The starting design is a nanobody (VHH) modelled against a resolvase helix-turn-helix (HTH) domain-containing protein from Roseobacteraceae.

Target: MAHAKASADAPRKYRGKKPSFDRQTFNVVQSMLVKKAHTVSAIARETNLSRQAVLRIRDEPEAADAALKRWGM

Starting nanobody: QVQLAESGGGLVQAGGSLRLSCAASGRTDSLYAMGWFRQAPGKERDFVAGITFFNGNRYYADSVKGRFTITRDNYKNTLYLQMDSLKPEDTAVYYCKGLLYGSPDDSESDVWGQGTLVTVSS

Modelled complex:
């Protein structure tokens, strides 16, 4: 994939949509889910994410992790 | 649909060790994580340790880091908590918790075991 980098047209095609959150926020959400100190709504408020983003991190964590990796995040 | 059963609690002297087990049964494929919580008399139920299934990451409360180890046996659907260097402050009822994939709403879909008592004498 090295040859497809940096084109204005290519980066989104090869890497998919850029995540709306960074690696730190993903890790915080995972930690908060496991520690169960918070509801999904409370996690969303604490991390400044939509509830849908928190649910996606919970229910599709491999996809979220892979998207972060593709974007170097 | 998921049932959790803890075992392994008991009375132990300070400095001693115990291993807790939590057997999960039923629709265990609906779990994305499991963990241990504890409740001392007059206190809230506090997080002890947890594991997320997708990556195997392990999480610990600061008070137990270096002394407690969480592990999971996927074949038996069993979560373990190895507790070493036990202190009187570790005295509590220990609860196993299963974290379930939930609906899009804030539903309380998580499941708890009935708890196992750990008493650490000084």
């Amino acid at each position: 994939m090295a040859h497809a980098k940096a084109s204005a047209d290519a980066p989104r095609k090869y890497r998919g949509k850029k995540p709306s959150f960074d690696r730190q926020t993903f890790n915080v959400v995972q930690s908060m889910l496991v520690k169960k100190a918070h509801t999904v709504s409370a996690i969303a408020r604490e991390t400044n994410l939509s509830r849908q983003a928190v649910l996606r991190i919970r229910d599709e964590p491999e996809a979220a992790d892979a998207a972060l990796k593709r974007w170097g995040m | 649909q998921v049932q959790l059963a803890e075992s392994g609690g008991g009375l132990v002297q300070a400095g001693g060790s115990l291993r807790l087990s939590c057997a999960a049964s039923g629709r265990t494929d609906s779990l994305y994580a499991m963990g241990w919580f504890r409740q001392a008399p007059g206190k809230e139920r506090d997080f002890v340790a947890g594991i997320t299934f997708f990556n195997g990451n392990r999480y610990y409360a600061d008070s137990v880091k270096g002394r407690f180890t969480i592990t999971r046996d996927n074949y038996k659907n069993t979560l373990y908590l190895q507790m070493d260097s036990l202190k009187p402050e570790d005295t509590a009822v220990y609860y196993c918790k299963g974290l379930l994939y939930g609906s899009p709403d804030d539903s309380e879909s998580d499941v708890w075991g009935q708890g196992t008592l750990v008493t650490v004498s000084s």

Numbering runs sequentially along each chain, without an antibody scheme. All structures here are computed rather than measured, and each change in binding reflects how a prediction model rates that variant's interface.

The nanobody sits against a largely helical surface. Its framework residues Phe37 and Phe47 meet target Lys35, with Phe47 also covering Val34. In CDR1, Tyr32 lies against target Leu33 and Arg58. In CDR2, Phe54 rests among target Phe26, Gln30, Pro61 and Glu62, while Tyr59 lies over Ser31 and Val34. In CDR3, Tyr101 touches target Asp59, and Asp106 hydrogen-bonds to the backbone of target Val40.

Every substitution is made in the nanobody, and each design is compared with its parent, the best design up to that point.

## Design 1: F54S

F54S is predicted to impair binding severely. The small serine still touches target Pro61 and Glu62 but cannot reach Phe26 or Gln30. A new hydrogen bond from binder Asn55 to target Gln30 does not compensate. Serine probably leaves too much of this patch uncovered, and Phe54 stays.

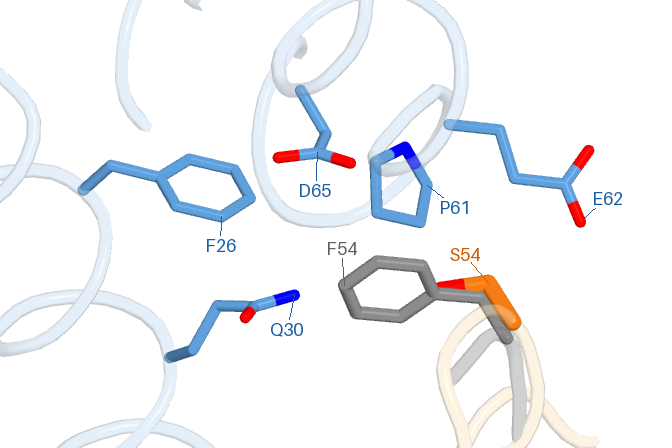
F54S is shown beside target Phe26, Gln30, Pro61, Glu62 and Asp65, with the old side chain gray, the new one orange and target residues blue. Throughout, dashed lines are the polar contacts of just the one model drawn; the text goes by what most predictions agree on, which may be fewer bonds.

## Design 2: Y32F+G102Y

With Y32F+G102Y, predicted binding is essentially unchanged. Phe32 keeps the contacts with target Leu33 and Arg58. In CDR3, Gly102 only grazes target Arg58 and Asp59, whereas Tyr102 rests against Asp59 and hydrogen-bonds to it through its own backbone. Other contacts appear, including a salt bridge from binder Asp105 to target Arg51, yet they bring no net gain. Neither substitution is kept.

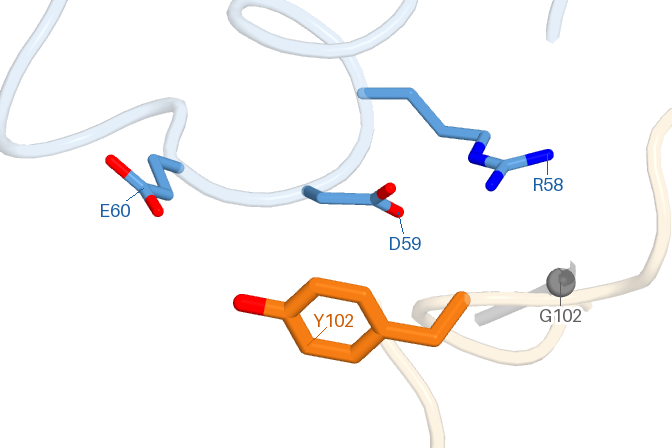
G102Y is shown with target Arg58, Asp59 and Glu60.

## Design 3: Y101R+G102Y

The calculation favors Y101R+G102Y. Where Tyr101 simply leans on target Asp59, Arg101 hydrogen-bonds to its backbone. Tyr102, replacing the marginal glycine contact, lies against Asp59, forms hydrogen bonds with it involving both backbones, and also bonds to target Glu60.

Hydrogen-bond donors and a positive charge plausibly suit this acidic stretch, although neither substitution is tested alone. The pair is carried forward in the new parent.

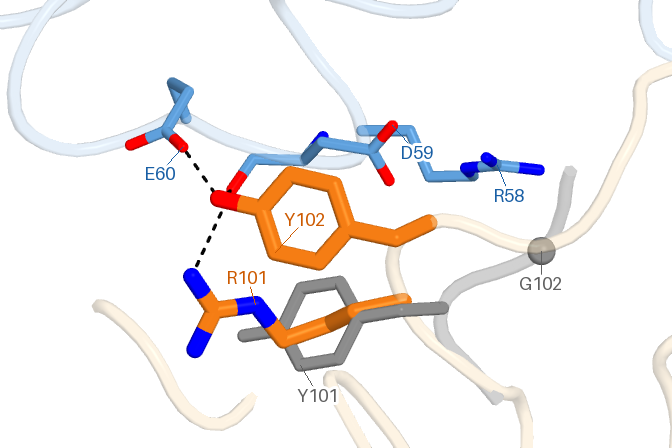
Y101R and G102Y are shown with target Arg58, Asp59 and Glu60.

## Design 4: Y32F+T52V

Y32F+T52V makes little difference to predicted binding. Phe32 again meets target Leu33 and Arg58. In CDR2, Thr52 rests against target Val34, while the similarly shaped Val52 only brushes Gln30 and Val34. Binder Phe37 also loses touch with target Lys35. The separate effects of the substitutions cannot be read from this pair, and the parent stands.

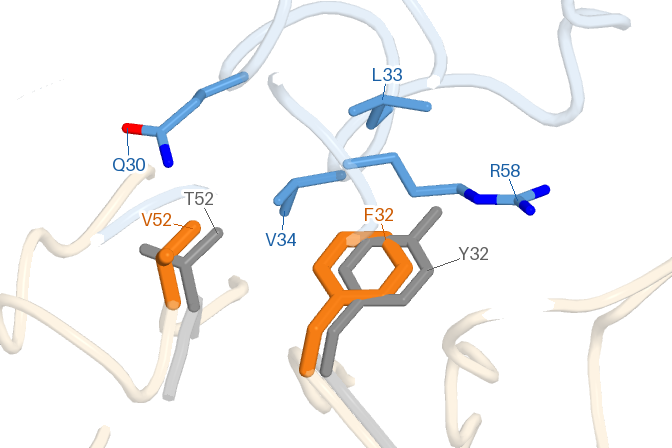
Y32F and T52V are shown with target Gln30, Leu33, Val34 and Arg58.

## Design 5: S103A

The calculation is indifferent to S103A. Ser103, in CDR3, hydrogen-bonds to target Arg58 through both its side chain and its backbone. Alanine keeps only the backbone bond, so the hydroxyl appears dispensable. With nothing gained, serine stays.

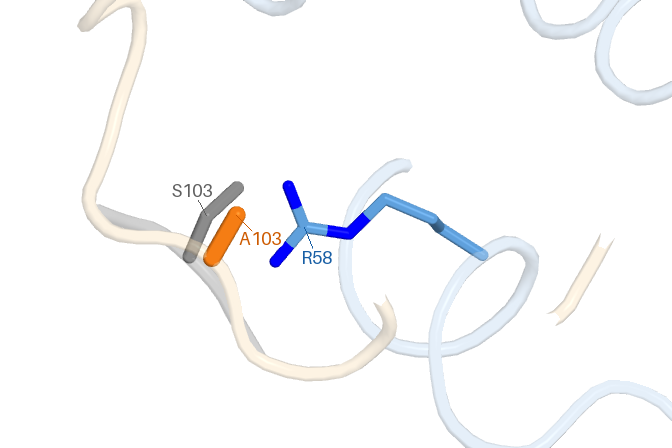
S103A is shown beside target Arg58.

## Design 6: L99I

L99I leaves predicted binding about where it is. Leucine and isoleucine alike sit at the fringe of target Leu33 and Val34, so moving the branch point of this CDR3 side chain changes little locally. Contacts gained elsewhere, such as a hydrogen bond from binder Tyr59 to target Gln30, bring no clear benefit. Leu99 is retained.

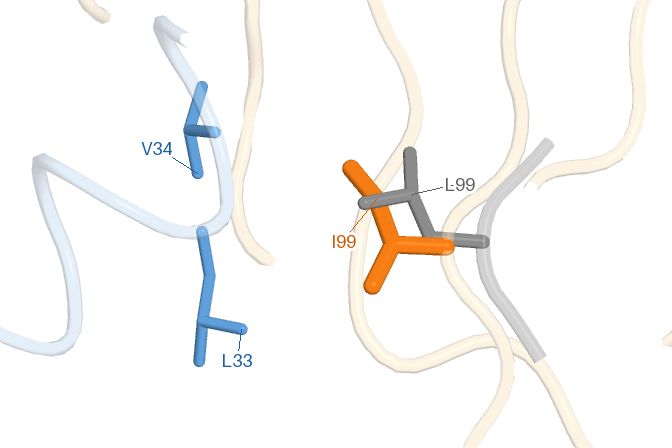
L99I is shown with target Leu33 and Val34.

## Design 7: R101K

R101K is neither favored nor disfavored. Lysine preserves the positive charge but loses arginine's hydrogen bond to the backbone of target Asp59, and only skims Arg58 and Asp59. That bond therefore seems inessential. Charge may matter more, though this comparison does not test it. Arg101 remains.

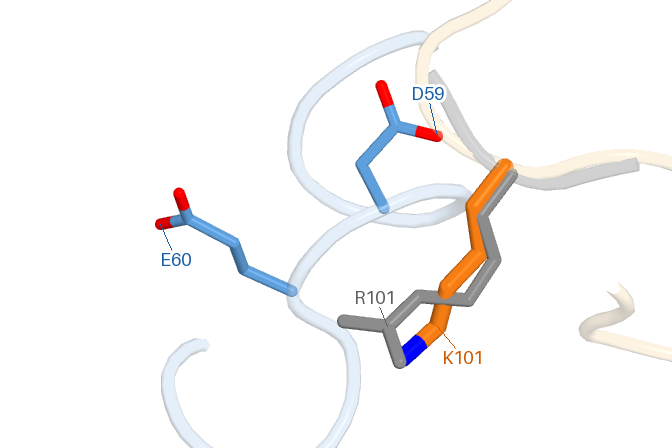
R101K is shown near target Asp59 and Glu60.

## Design 8: Y59A

Y59A is predicted to impair binding. In the parent, Tyr59 spans target Ser31, Val34 and Lys35, while alanine reaches only Val34 and Lys35. The nanobody shifts its pose, its Phe37 parts from target Lys35, and its Asp105 gains a hydrogen bond to the backbone of target Val40. The broad ring probably helps seat the binder on this helix. Alanine is not adopted.

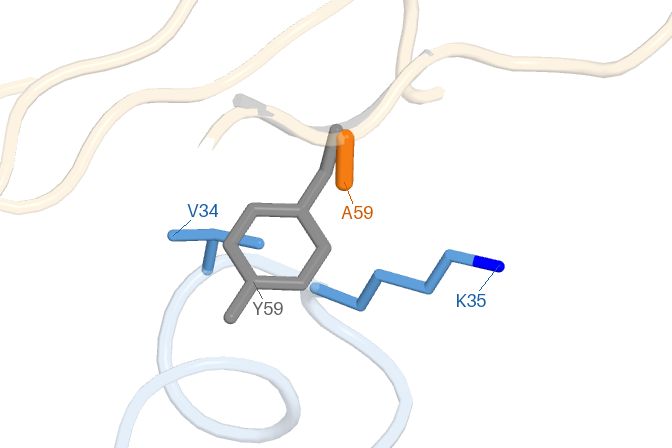
Y59A is shown with target Val34 and Lys35, with the old binder laid onto the new pose.

## Design 9: D105H

Predicted binding hardly moves with D105H. Neither aspartate nor histidine makes a consistent target contact from this CDR3 position, which may be why removing the negative charge matters so little. The parent is unchanged.

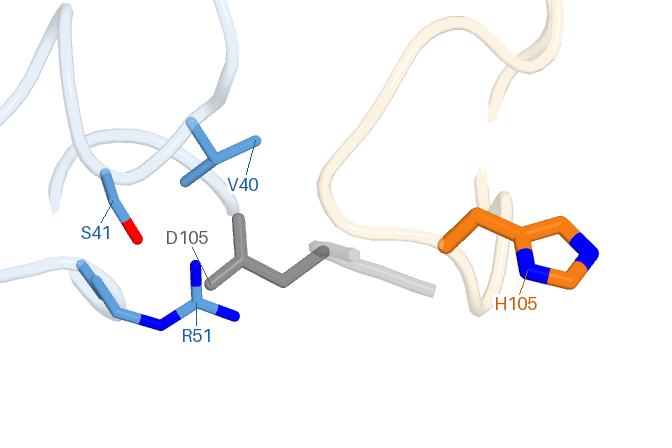
D105H is shown with target Val40, Ser41 and Arg51.

## Design 10: D105V

D105V also comes out level with the parent in the calculation. Unlike aspartate, valine finds nonpolar partners in target Val40 and Leu55, but binder Phe37 loses its contact with target Lys35. These changes may offset each other, or both may be minor. Asp105 stays.

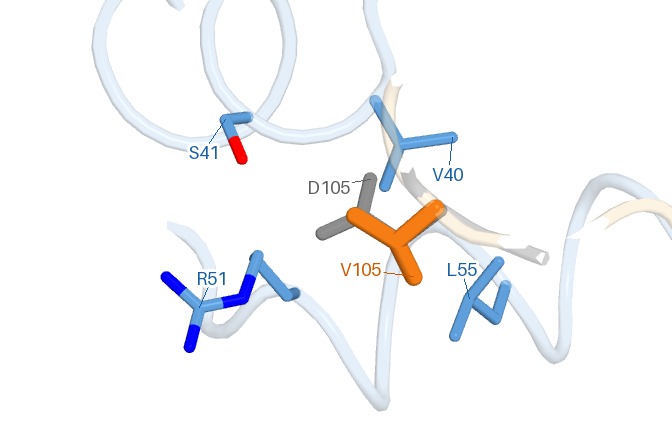
D105V is shown with target Val40, Ser41, Arg51 and Leu55.

## Design 11: F54H

F54H has no appreciable effect on predicted binding. In this parent, Phe54 contacts target Phe26, Pro61, Glu62 and Asp65, whereas histidine keeps just Pro61 and Glu62.

Those are the partners serine keeps in design 1, so contacts alone do not explain the different outcomes. The histidine ring may fill space that serine leaves empty, though the parents also differ. Phenylalanine is retained.

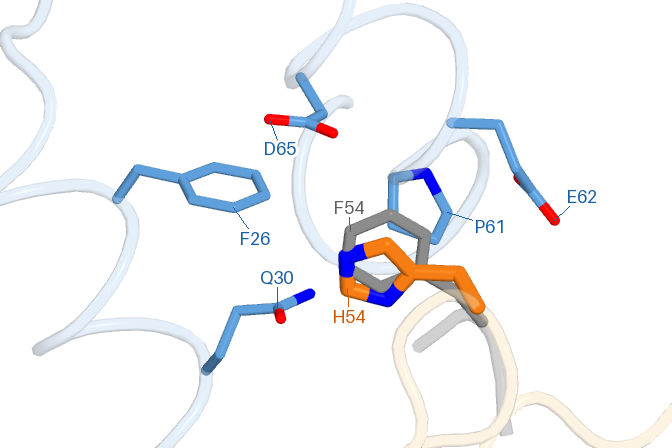
F54H is shown with target Phe26, Gln30, Pro61, Glu62 and Asp65.

## Design 12: S103D

For S103D, the calculation shows no real preference. Aspartate preserves the backbone hydrogen bond to target Arg58 but loses serine's side-chain bond, and no salt bridge forms despite the opposite charges. Binder Leu99 gains contact with target Val34 and Lys36, while binder Phe37 leaves Lys35. The substitution is dropped.

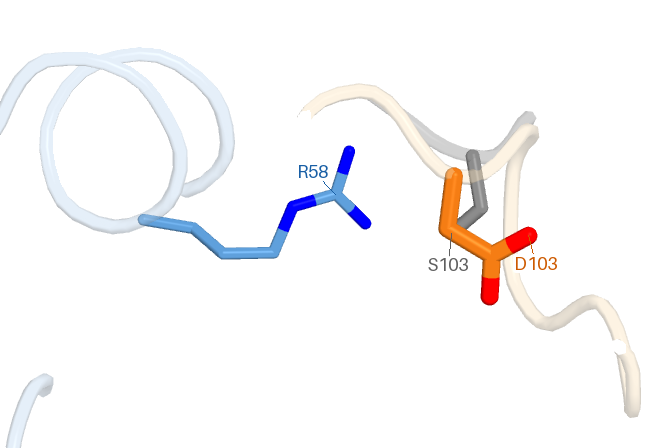
S103D is shown beside target Arg58.

## Design 13: Y32M

Y32M is predicted to bind about as well as the parent. Methionine gives up tyrosine's contacts with target Leu33 and Arg58 and settles against Pro61. Binder Lys97 gains hydrogen bonds to the backbone of target Leu33 and Val34, while binder Tyr102 loses one to the backbone of Asp59. The interface seems able to rearrange around position 32, but Tyr32 stays.

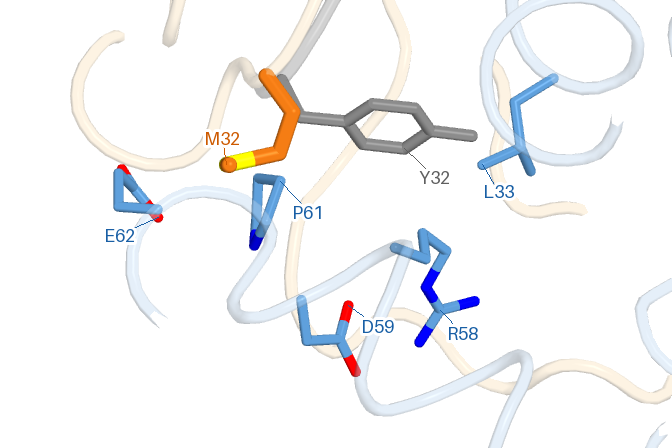
Y32M is shown with target Leu33, Arg58, Asp59, Pro61 and Glu62.

## Design 14: T52S+D105S

The calculation disfavors T52S+D105S. Serine lacks the methyl group of Thr52, and firm contact with target Val34 gives way to glancing contact with Gln30 and Val34. Ser105, like aspartate, has no stable partner. New contacts from binder Tyr32 and Leu99 do not make up the difference.

Since position 105 tolerates histidine and valine, lost bulk at 52 is the likelier cause, though it is not isolated. Neither substitution is kept.

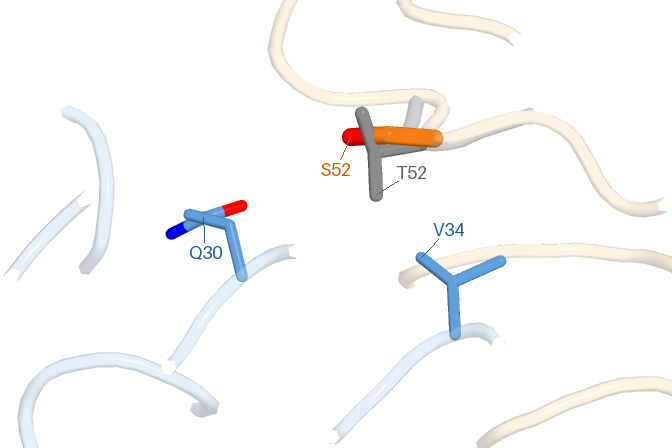
T52S is shown with target Gln30 and Val34.

## Design 15: R101Y+S103P

R101Y+S103P is predicted to impair binding. Tyr101 lies against target Asp59 and Pro61 without arginine's hydrogen bond to the Asp59 backbone. Pro103 touches target Arg58 but loses serine's backbone and side-chain bonds to it.

Proline has no amide hydrogen and restricts loop shape, while the tolerated alanine and aspartate both keep the backbone bond. The charge lost at 101 could also matter, so the cause remains uncertain. The parent stands.

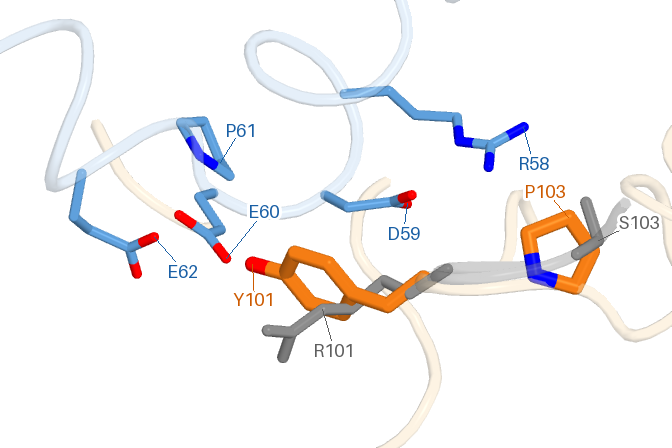
R101Y and S103P are shown with target Arg58, Asp59, Glu60, Pro61 and Glu62.

## Design 16: F54L+L100Q

F54L+L100Q is roughly neutral in the calculation. Leucine reaches the same target residues as phenylalanine, namely Phe26, Pro61, Glu62 and Asp65, suggesting that an aromatic ring is optional. In CDR3, Gln100 is as peripheral to target Arg58 as Leu100. Binder Tyr102 loses its hydrogen bond to the backbone of target Asp59 without evident cost. The pair is not carried forward.

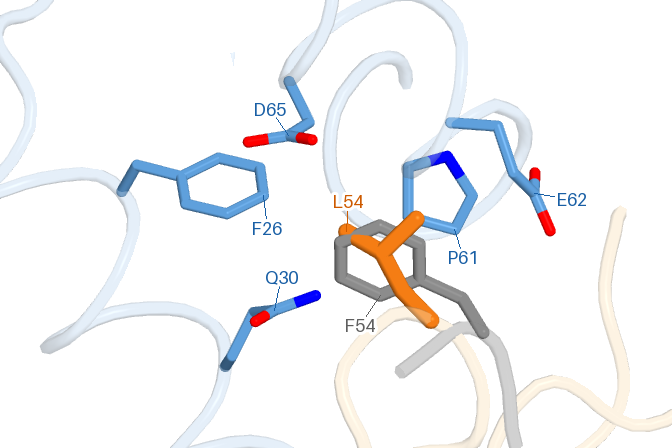
F54L is shown with target Phe26, Gln30, Pro61, Glu62 and Asp65.

## Design 17: F54M+D105S

No clear change in binding is predicted for F54M+D105S. Flexible methionine preserves phenylalanine's contacts with target Phe26, Pro61, Glu62 and Asp65. Ser105 just reaches target Arg51, where aspartate has no lasting contact, and binder Asn55 gains a hydrogen bond to target Gln30. The tolerance of D105S here adds to the suspicion on T52S in design 14. The parent is retained.

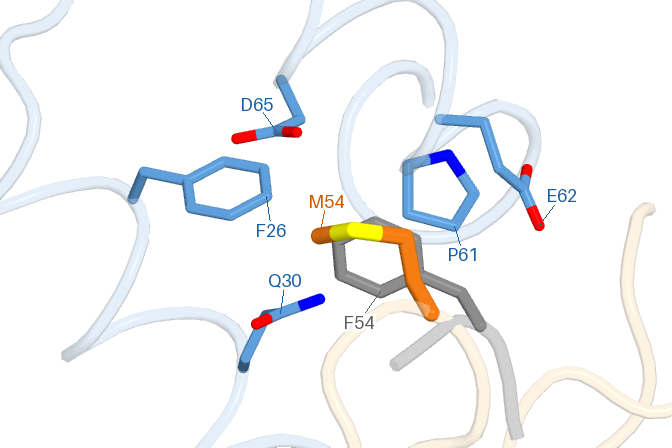
F54M is shown with target Phe26, Gln30, Pro61, Glu62 and Asp65.

## Design 18: T52V

T52V on its own is predicted to improve binding. Replacing the hydroxyl with a methyl group moves this residue's contact from target Val34 to Gln30. Binder Asn55 and Tyr59 both gain hydrogen bonds to Gln30, and binder Tyr32 adds contact with target Pro61.

A nonpolar, branched side chain may help CDR2 settle around Gln30. The same substitution gives no gain alongside Y32F in design 4, so its benefit appears to depend on context, perhaps on Tyr32. Val52 is kept.

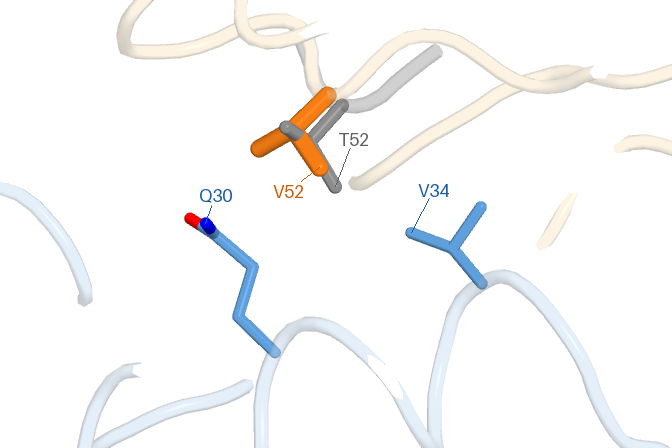
T52V is shown with target Gln30 and Val34.

## The resulting nanobody

Design 18 is the best overall, carrying T52V+Y101R+G102Y. The calculation favors it strongly over the starting design and models its interface with confidence.

Final nanobody: QVQLAESGGGLVQAGGSLRLSCAASGRTDSLYAMGWFRQAPGKERDFVAGIVFFNGNRYYADSVKGRFTITRDNYKNTLYLQMDSLKPEDTAVYYCKGLLRYSPDDSESDVWGQGTLVTVSS

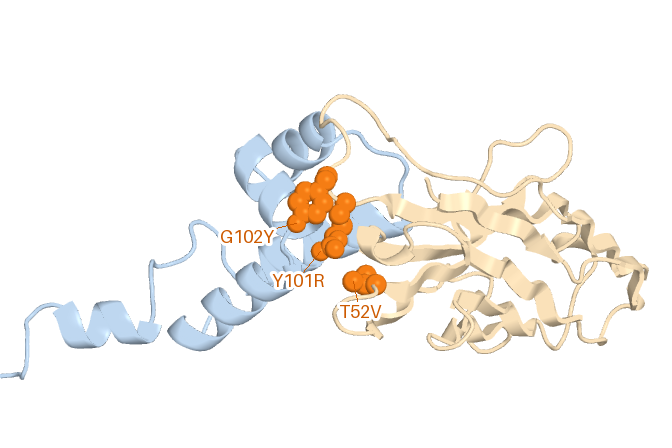
The whole final complex is shown with the target pale blue, the binder pale orange and the side chains that differ from the start as orange spheres.

## What this target asks of a binder

Along the target helix bearing Gln30, Val34 and Lys35, the predictions favor broad cover from binder Tyr59, accompanied by framework Phe37 and Phe47. Valine is preferred at binder position 52 when Tyr32 is present, with Asn55 and Tyr59 hydrogen-bonding to target Gln30. The neighboring target patch of Phe26, Pro61 and Glu62 appears to need bulk at binder position 54. Phenylalanine and histidine serve, as do leucine and methionine in the pairs tested.

At target Arg58, Asp59 and Glu60, the predictions favor a CDR3 that makes backbone hydrogen bonds. Arg101 with Tyr102 is the favored combination, lysine is tolerated at 101, and serine, alanine or aspartate can hold the backbone bond at 103. Binder positions 32, 99, 100 and 105 appear more permissive, and added contacts there bring no reliable gain.

The predictions argue against shrinking binder position 54 to serine or 59 to alanine. They also caution against serine at 52 and against tyrosine at 101 with proline at 103, although that evidence comes only from paired substitutions.